The starting design was a 72-residue helical minibinder that lay across strands and loops of the acyl-coenzyme A thioesterase THEM4 from Chloroflexota, mainly using its first and third helices. All structures and binding changes described here were computed, and none was checked by experiment.

Target: MSDHHHTHELQPNSQMCFVCGVSNPIGLKSRFYSVGDNQVELRLIFTDPYQGYPGITHGGIIATILDETMGRALLASNQERLMMTAKMEIKYRLSVPLNTEILFRGVVIKDKGRIAQAEGYAILPDGSIAVEATATLMQIPPDKLSEMNTPEVGWRIYEDHEIE

Starting binder: RSSEEEEEFERMAELVDEYYDLFEEVAEAIKTGGENAAELIERLRRLKEEVKDLDLYLLDEMNARIERMLRQ

In silico complex, binder last:
Amino acid sequence: MSDHHHTHELQPNSQMCFVCGVSNPIGLKSRFYSVGDNQVELRLIFTDPYQGYPGITHGGIIATILDETMGRALLASNQERLMMTAKMEIKYRLSVPLNTEILFRGVVIKDKGRIAQAEGYAILPDGSIAVEATATLMQIPPDKLSEMNTPEVGWRIYEDHEIE
Amino acid sequence: RSSEEEEEFERMAELVDEYYDLFEEVAEAIKTGGENAAELIERLRRLKEEVKDLDLYLLDEMNARIERMLRQ
């Protein structure tokens, strides 16, 4: 299902991240899009290998997506804002069905530079919020930032034709 | 959100900024053998005590990395 509500700017991917890694054979190869200057969105369909109970996406997979989604909300205003999650709280309100397009949204709530707070949502096709999260985010430590510029990490914008 | 929660977040942000700034100074001083390395390391250890109860695991990892650099 295409995005029909927002002007979107594609965010970078890496090579091997479980969520966004373009070369990770067991990963989701997710494509994240900035919305405005404080939000990020992605859409995913979870197939049978990602189930927890029959027909239902595993809650841990949802948490993994929300973790990355909230951190990426900071990229909307500056693609150099690499954040790591220090704390996360997640509330499960509805089951997330398999084989159904789910909208994930991350929103910056407070931003003090090296520390920020964000909220994340997994949204069903009918608009219901199935899972919500909040996070305390910290800027990637200075000594780790340079590691993002290596060919092995591969942090850059990939076009759709580059992803299999 | 209460004003108390906002004040608490602001204080946390100030301490985190201070820790990151000092961490960079210490790491650079160790790397270059700067004259003030011992003094900066002591300041970082004191600041670590101020932030230990914030339960921000990344600060612990940054501190552990400094300690590893000192053993090299």

Helix 1 ran from the target's Lys110 past Arg114 to Pro142, while helix 3 covered the target's Met84, Met138 and Pro141. Throughout, residues numbered 84 or higher are the target's, and the rest are the binder's.

## Step 1: L58F and R65K

Leu58 sat against Met84, Met138 and Pro141, and Arg65 formed a salt bridge with Asp143. With both swapped, predicted binding was much weaker. Phe58 missed Met138, and Lys65 touched Asp143 without the bridge. Either loss could have been responsible.

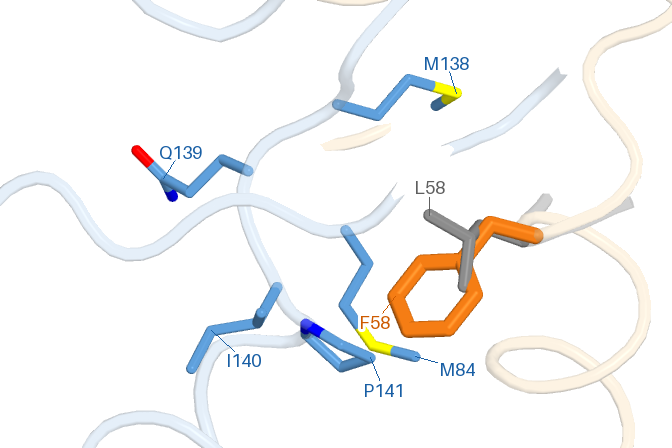
L58F beside the target's Met84, Met138 and Pro141, with the old side chain gray, the new one orange and target residues blue. Only one of the repeated predictions is pictured each time, with dashes for its possible hydrogen bonds; the description keeps to bonds found in a majority of the models.

## Step 2: F23Y and A27L

In helix 1, Phe23 rested on Pro142 and Asp143, while Ala27 had no lasting contact. The pair ranked worse. Tyr23 hydrogen-bonded to Asp143, but both it and Tyr20 came off Pro142, suggesting that the new bond did not repay the lost packing.

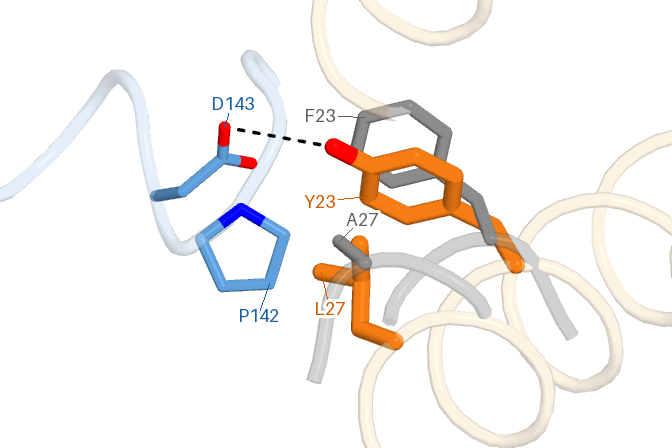
F23Y and A27L with the target's Pro142 and Asp143.

## Step 3: F9Q and E24F

Phe9 nestled among Lys110, Lys112, Ile115, Ala116 and Gln117, and Glu24 touched Pro142. This variant came out far behind in the prediction and could not be placed reliably. Trading a well-packed ring for polar glutamine was a plausible cause, though E24F may have contributed.

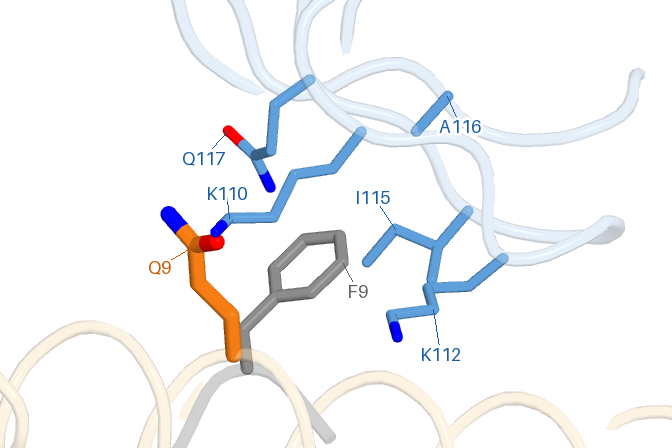
F9Q with the target's Lys110, Lys112, Ile115 and Gln117.

## Step 4: E5M and E10D

Glu5 only grazed Lys110, whereas Glu10 lay along Lys112 and paired with its charge. The modelled interaction got weaker. Asp10 kept the salt bridge but lost the packing, probably because it is one carbon shorter. Farther along, Phe23 left Pro142 and Asp143.

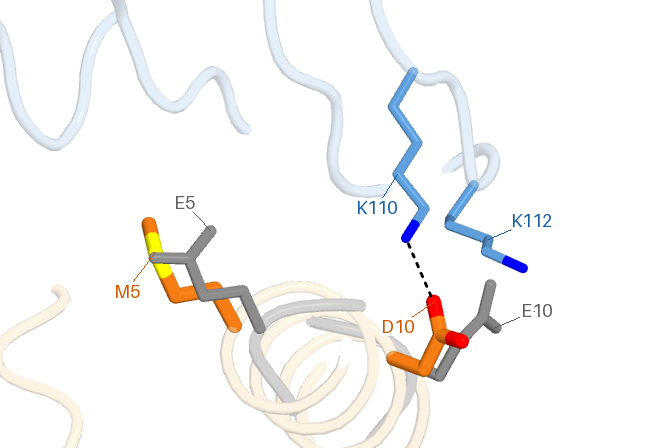
E10D and E5M with the target's Lys110 and Lys112.

## Step 5: F9W and L70A

Phe9 occupied the patch around Ile115, and Leu70 in helix 3 had no regular target partner. Predicted binding was stronger, making this the running best. Trp9 gave up Lys112 but reached Thr136, and Arg65 gained packing against Lys144. The larger ring likely covered the patch better, although L70A was never tested separately.

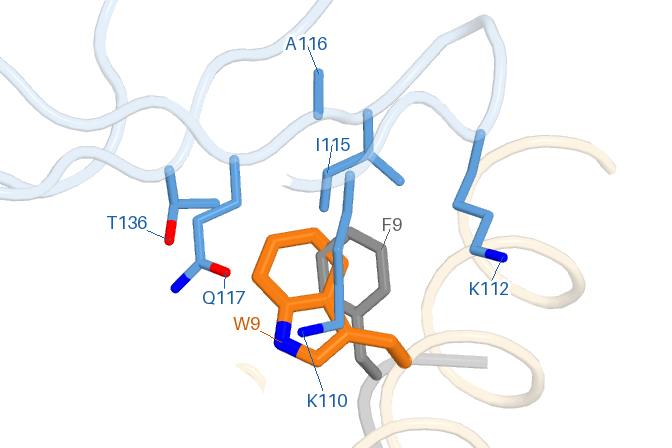
F9W with the target's Lys112, Ile115, Gln117 and Thr136.

## Step 6: R1S and A27L

Neither the N-terminal Arg1 nor Ala27 held a steady target contact. The variant came out ahead in the prediction, so both swaps joined F9W and L70A in the running best. Leu27 now leaned on Asp143, where Arg65 lost its packing, and Ser1 stayed free. Leucine's reach may have helped, as may removing a positive charge from a binder facing a basic surface. A27L had also been in step 2, so it was no guarantee of improvement.

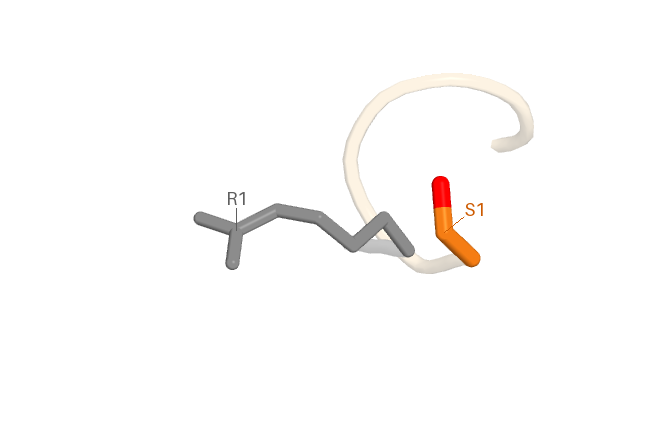
R1S, with no target residue near enough to draw.

## Step 7: E24S and L59R

Glu24 now bridged to Arg114 as well as touching Pro142, and Leu59 lay against Met138. The swaps ranked far worse. Ser24 lost the bridge, and Arg59 found no stable partner. Removing a charge pair and putting a charge beside nonpolar methionine could both have hurt.

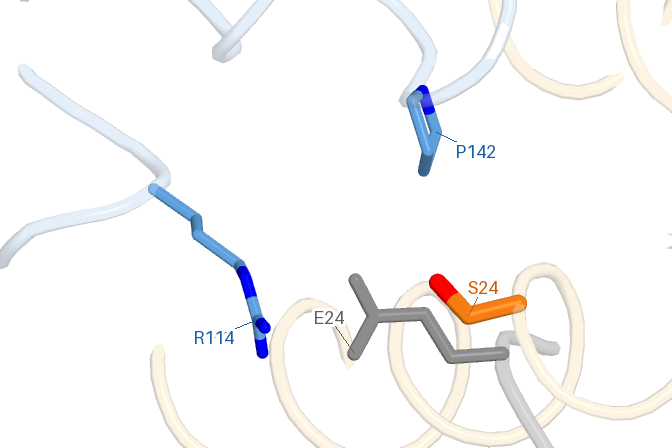
E24S with the target's Arg114 and Pro142.

## Step 8: V51L and L58P

Val51 in helix 2 was outside the interface, while Leu58 met Met84, Met138 and Pro141. Predicted binding was weaker. Pro58 kept both methionines but exchanged Pro141 for Ala86. Proline's short, rigid ring may have shifted the start of helix 3.

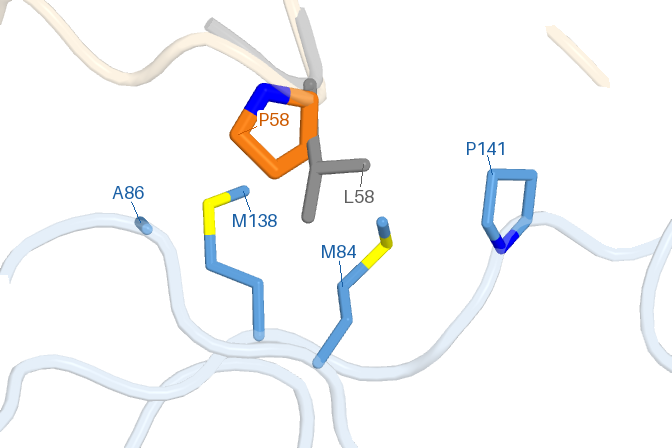
L58P with the target's Met84, Ala86, Met138 and Pro141.

## Step 9: D55E and E67D

Asp55, in the loop before helix 3, just brushed Lys87, and Glu67 made no lasting contact. The modelled interaction got much weaker. Contacts at both positions stayed as they were, though Glu24 lost its bridge to Arg114. The local contacts did not explain so large a drop.

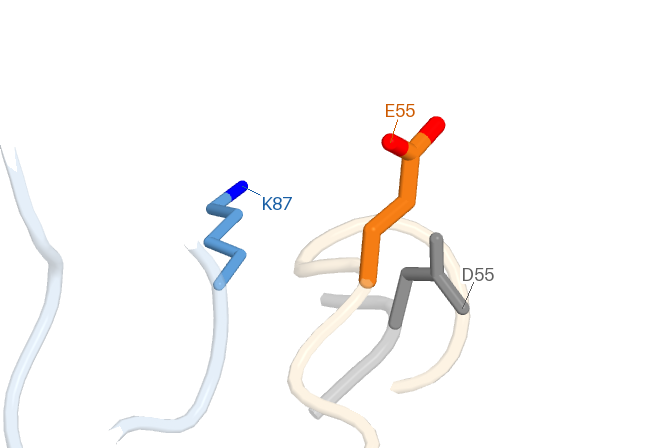
D55E with the target's Lys87.

## Step 10: W9F and M62F

Trp9 covered Lys110, Ile115, Ala116 and Gln117, and Met62 touched Pro141. This pair fell far behind in the prediction. Phe9 regained Lys112 and Phe62 kept Pro141, but Leu58 lost that proline. Besides the smaller ring at position 9, a stiff ring at 62 may have crowded Leu58.

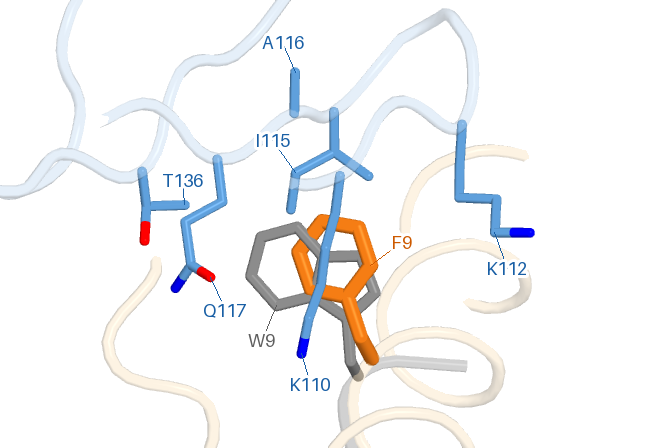
W9F with the target's Lys110, Lys112, Ile115 and Gln117.

## Step 11: L47I and D55E

Leu47 in helix 2 had no steady target partner, and Asp55 skimmed Lys87. The result ranked far worse. Neither new residue added a contact, while Val16 left Ile115 and Leu58 left Pro141. A second large drop with D55E suggested that the loop needed the shorter acid, perhaps to hold its shape.

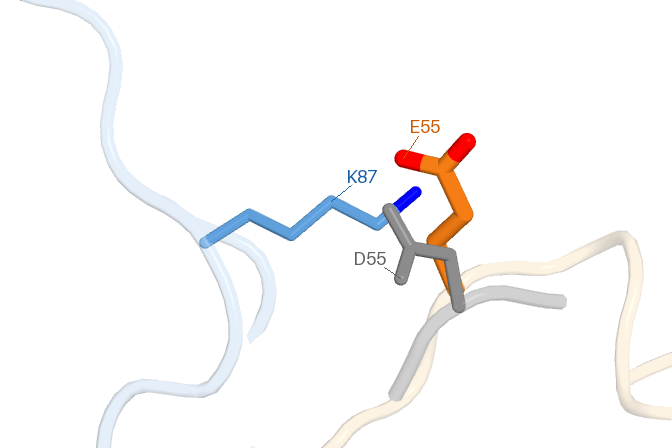
D55E beside the target's Lys87.

## Step 12: D55E and L56M

In the same loop, Asp55 lay at the edge of Lys87 and Leu56 pressed on Met138. Predicted binding was much weaker, and no dependable binding position emerged. Suspicion again fell on glutamate, though a more flexible Met56 could have added to the damage.

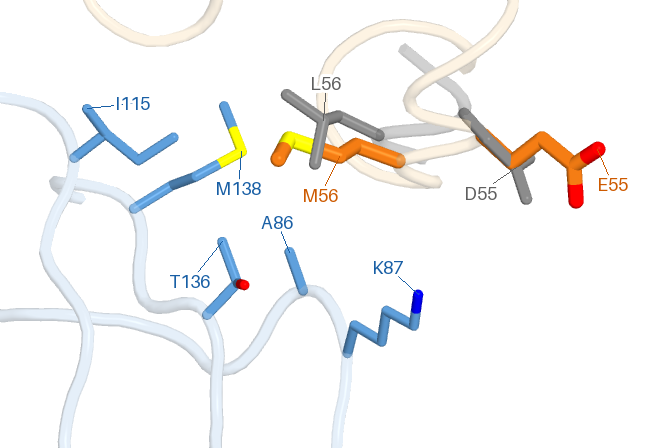
L56M and D55E with the target's Lys87 and Met138.

## Step 13: A13D and R65L

Ala13 touched Lys112, and Arg65 bridged to Asp143 while lying against the like-charged Lys144. The variant ranked far worse. Asp13 met Lys112 and Ile115 without forming a salt bridge, and Leu65 merely touched Asp143. An unpaired acid beside isoleucine and the lost bridge were both likely costs.

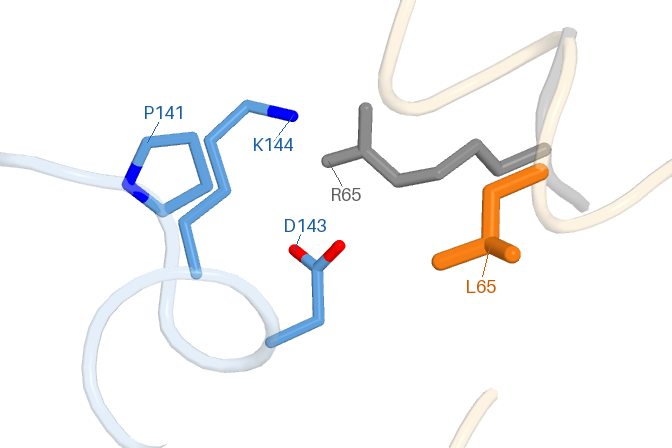
R65L with the target's Pro141, Asp143 and Lys144.

## Step 14: A13I and D17H

Ala13 sat against Lys112, and Asp17 held Arg114 through a salt bridge and a backbone hydrogen bond. The modelled interaction got weaker. Ile13 added Ile115, and His17 hydrogen-bonded to the Lys112 backbone, but the salt bridges from positions 6, 10 and 17 vanished. Those charge pairs apparently outweighed the gains.

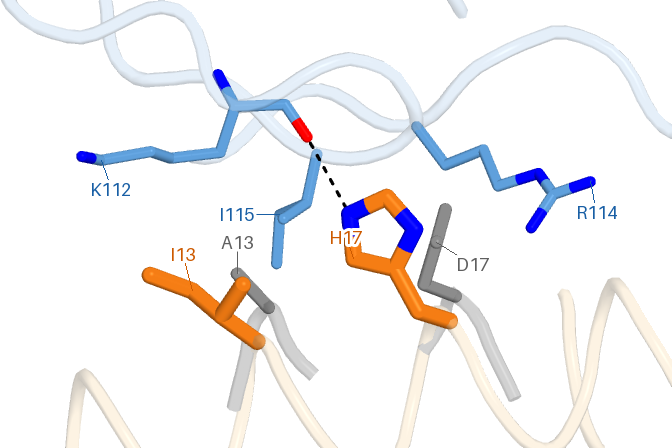
D17H and A13I with the target's Lys112, Arg114 and Ile115.

## Step 15: W9F and Y57G

Trp9 filled the Ile115 patch, and Tyr57 touched Ala86. The swaps came out behind in the prediction. Phe9 resumed its original contacts, Gly57 reached nothing, and Leu54 lost its backbone bond to Lys87. This fit a preference for tryptophan, though glycine may also have loosened helix 3.

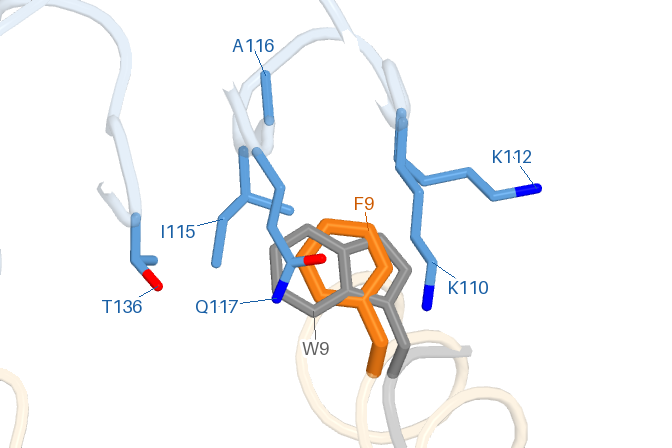
W9F with the target's Lys110, Ile115, Ala116 and Gln117.

## Step 16: E24I and R65I

Glu24 paired with Arg114, and Arg65 with Asp143. With isoleucine at both positions, predicted binding was weaker. Ile24 retained Pro142, but Ile65 hardly reached Asp143. Nonpolar bulk seemed a poor substitute for the salt bridges.

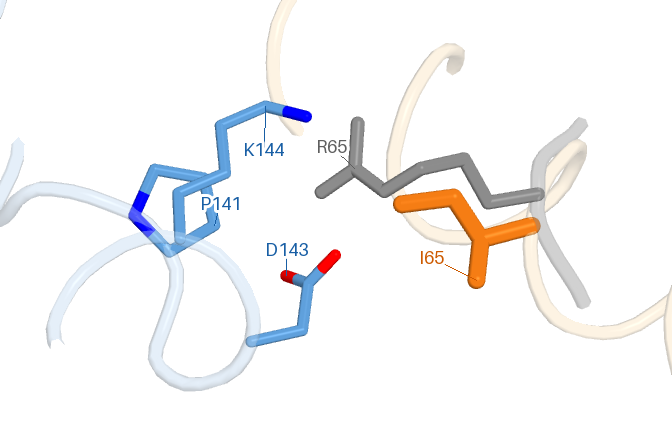
R65I with the target's Pro141, Asp143 and Lys144.

## Step 17: E10I and L56N

Glu10 bridged to Lys112, and Leu56 helped cover Met138. The variant ranked far worse, with a placement too uncertain for reading contacts. Each swap plausibly mismatched its partner, setting a nonpolar group by lysine and a polar one by methionine.

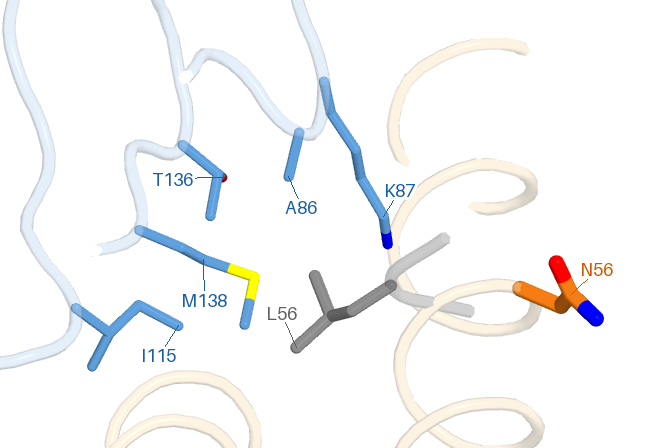
L56N laid onto the earlier design's pose, with the target's Ala86, Lys87 and Met138.

## Step 18: Y20F and L54I

Tyr20 lay among Arg114, Met138, Gln139 and Pro142 and hydrogen-bonded to the Gln139 backbone. Leu54 made a backbone bond to Lys87. The modelled interaction got much weaker. Phe20 kept the packing, yet both hydrogen bonds disappeared. The missing hydroxyl would account for one, and a backbone shift from beta-branched isoleucine might explain the other.

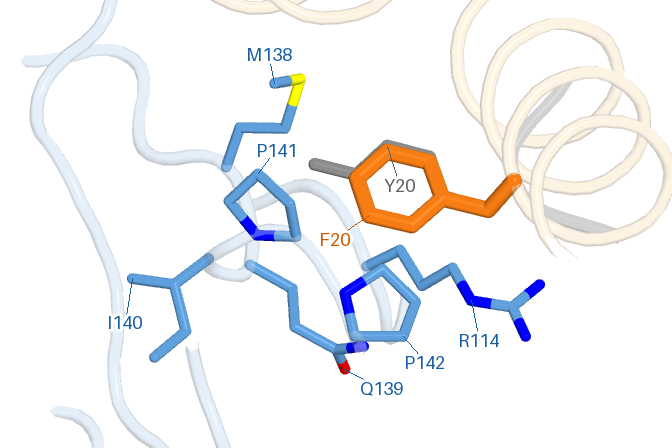
Y20F with the target's Arg114, Met138, Gln139 and Pro142.

## Step 19: L54A and D55N

Leu54 bonded to Lys87, which Asp55 scarcely reached. Predicted binding was much weaker after these swaps. Asn55 settled against Lys87, but the backbone bond was lost, as was the bridge from Glu24 to Arg114. A reshaped turn into helix 3 may have unsettled the wider interface.

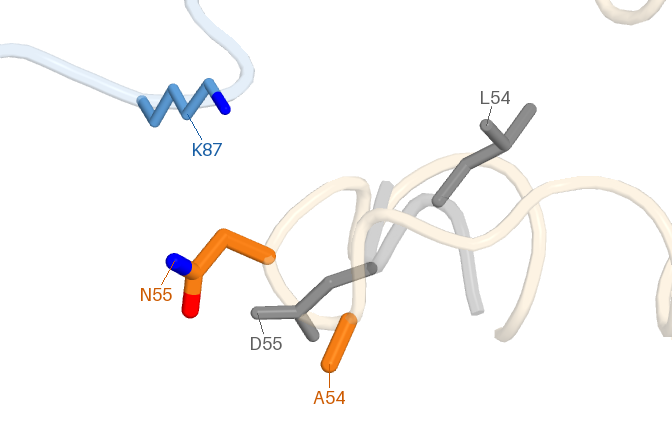
D55N and L54A with the target's Lys87.

The best design overall came from step 6 and carried R1S, F9W, A27L and L70A. It ranked better than the start, and its interface was predicted with confidence.

Final binder: SSSEEEEEWERMAELVDEYYDLFEEVLEAIKTGGENAAELIERLRRLKEEVKDLDLYLLDEMNARIERMARQ

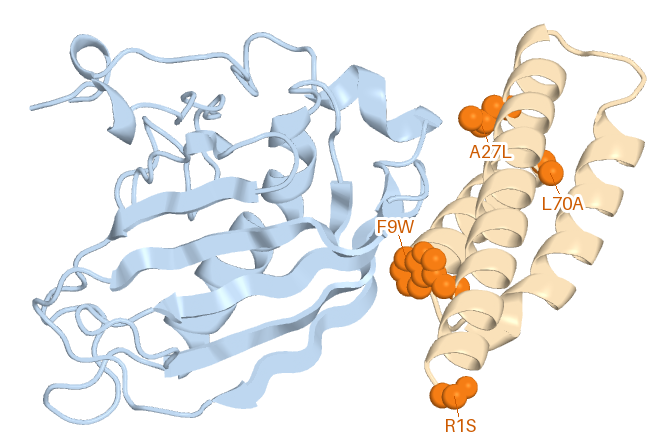
The final complex, with the target pale blue, the binder pale orange and side chains that differ from the start as orange spheres.

Because swaps always came in pairs, preferences at single positions remained inferences. On helix 1, the predictions favored a large aromatic, Trp9, on the target's Ile115 patch, and Tyr20 with its hydroxyl on the Gln139 backbone. Acids at 6, 10, 17, 21 and 24 matched the target's Lys110, Lys112 and Arg114. A small Ala13 sat among them, and nonpolar Phe23 and Leu27 covered the region around Pro142 and Asp143.

Across the rest of the interface, the predictions favored leucines at 56, 58 and 59 around the target's Met138, Tyr57 on Ala86, Met62 on Pro141, and Arg65 paired with Asp143. They argued against trading salt bridges for bulk, placing polar or charged side chains by Met138, and altering Leu54 or Asp55, where even conservative swaps accompanied large drops in predicted binding.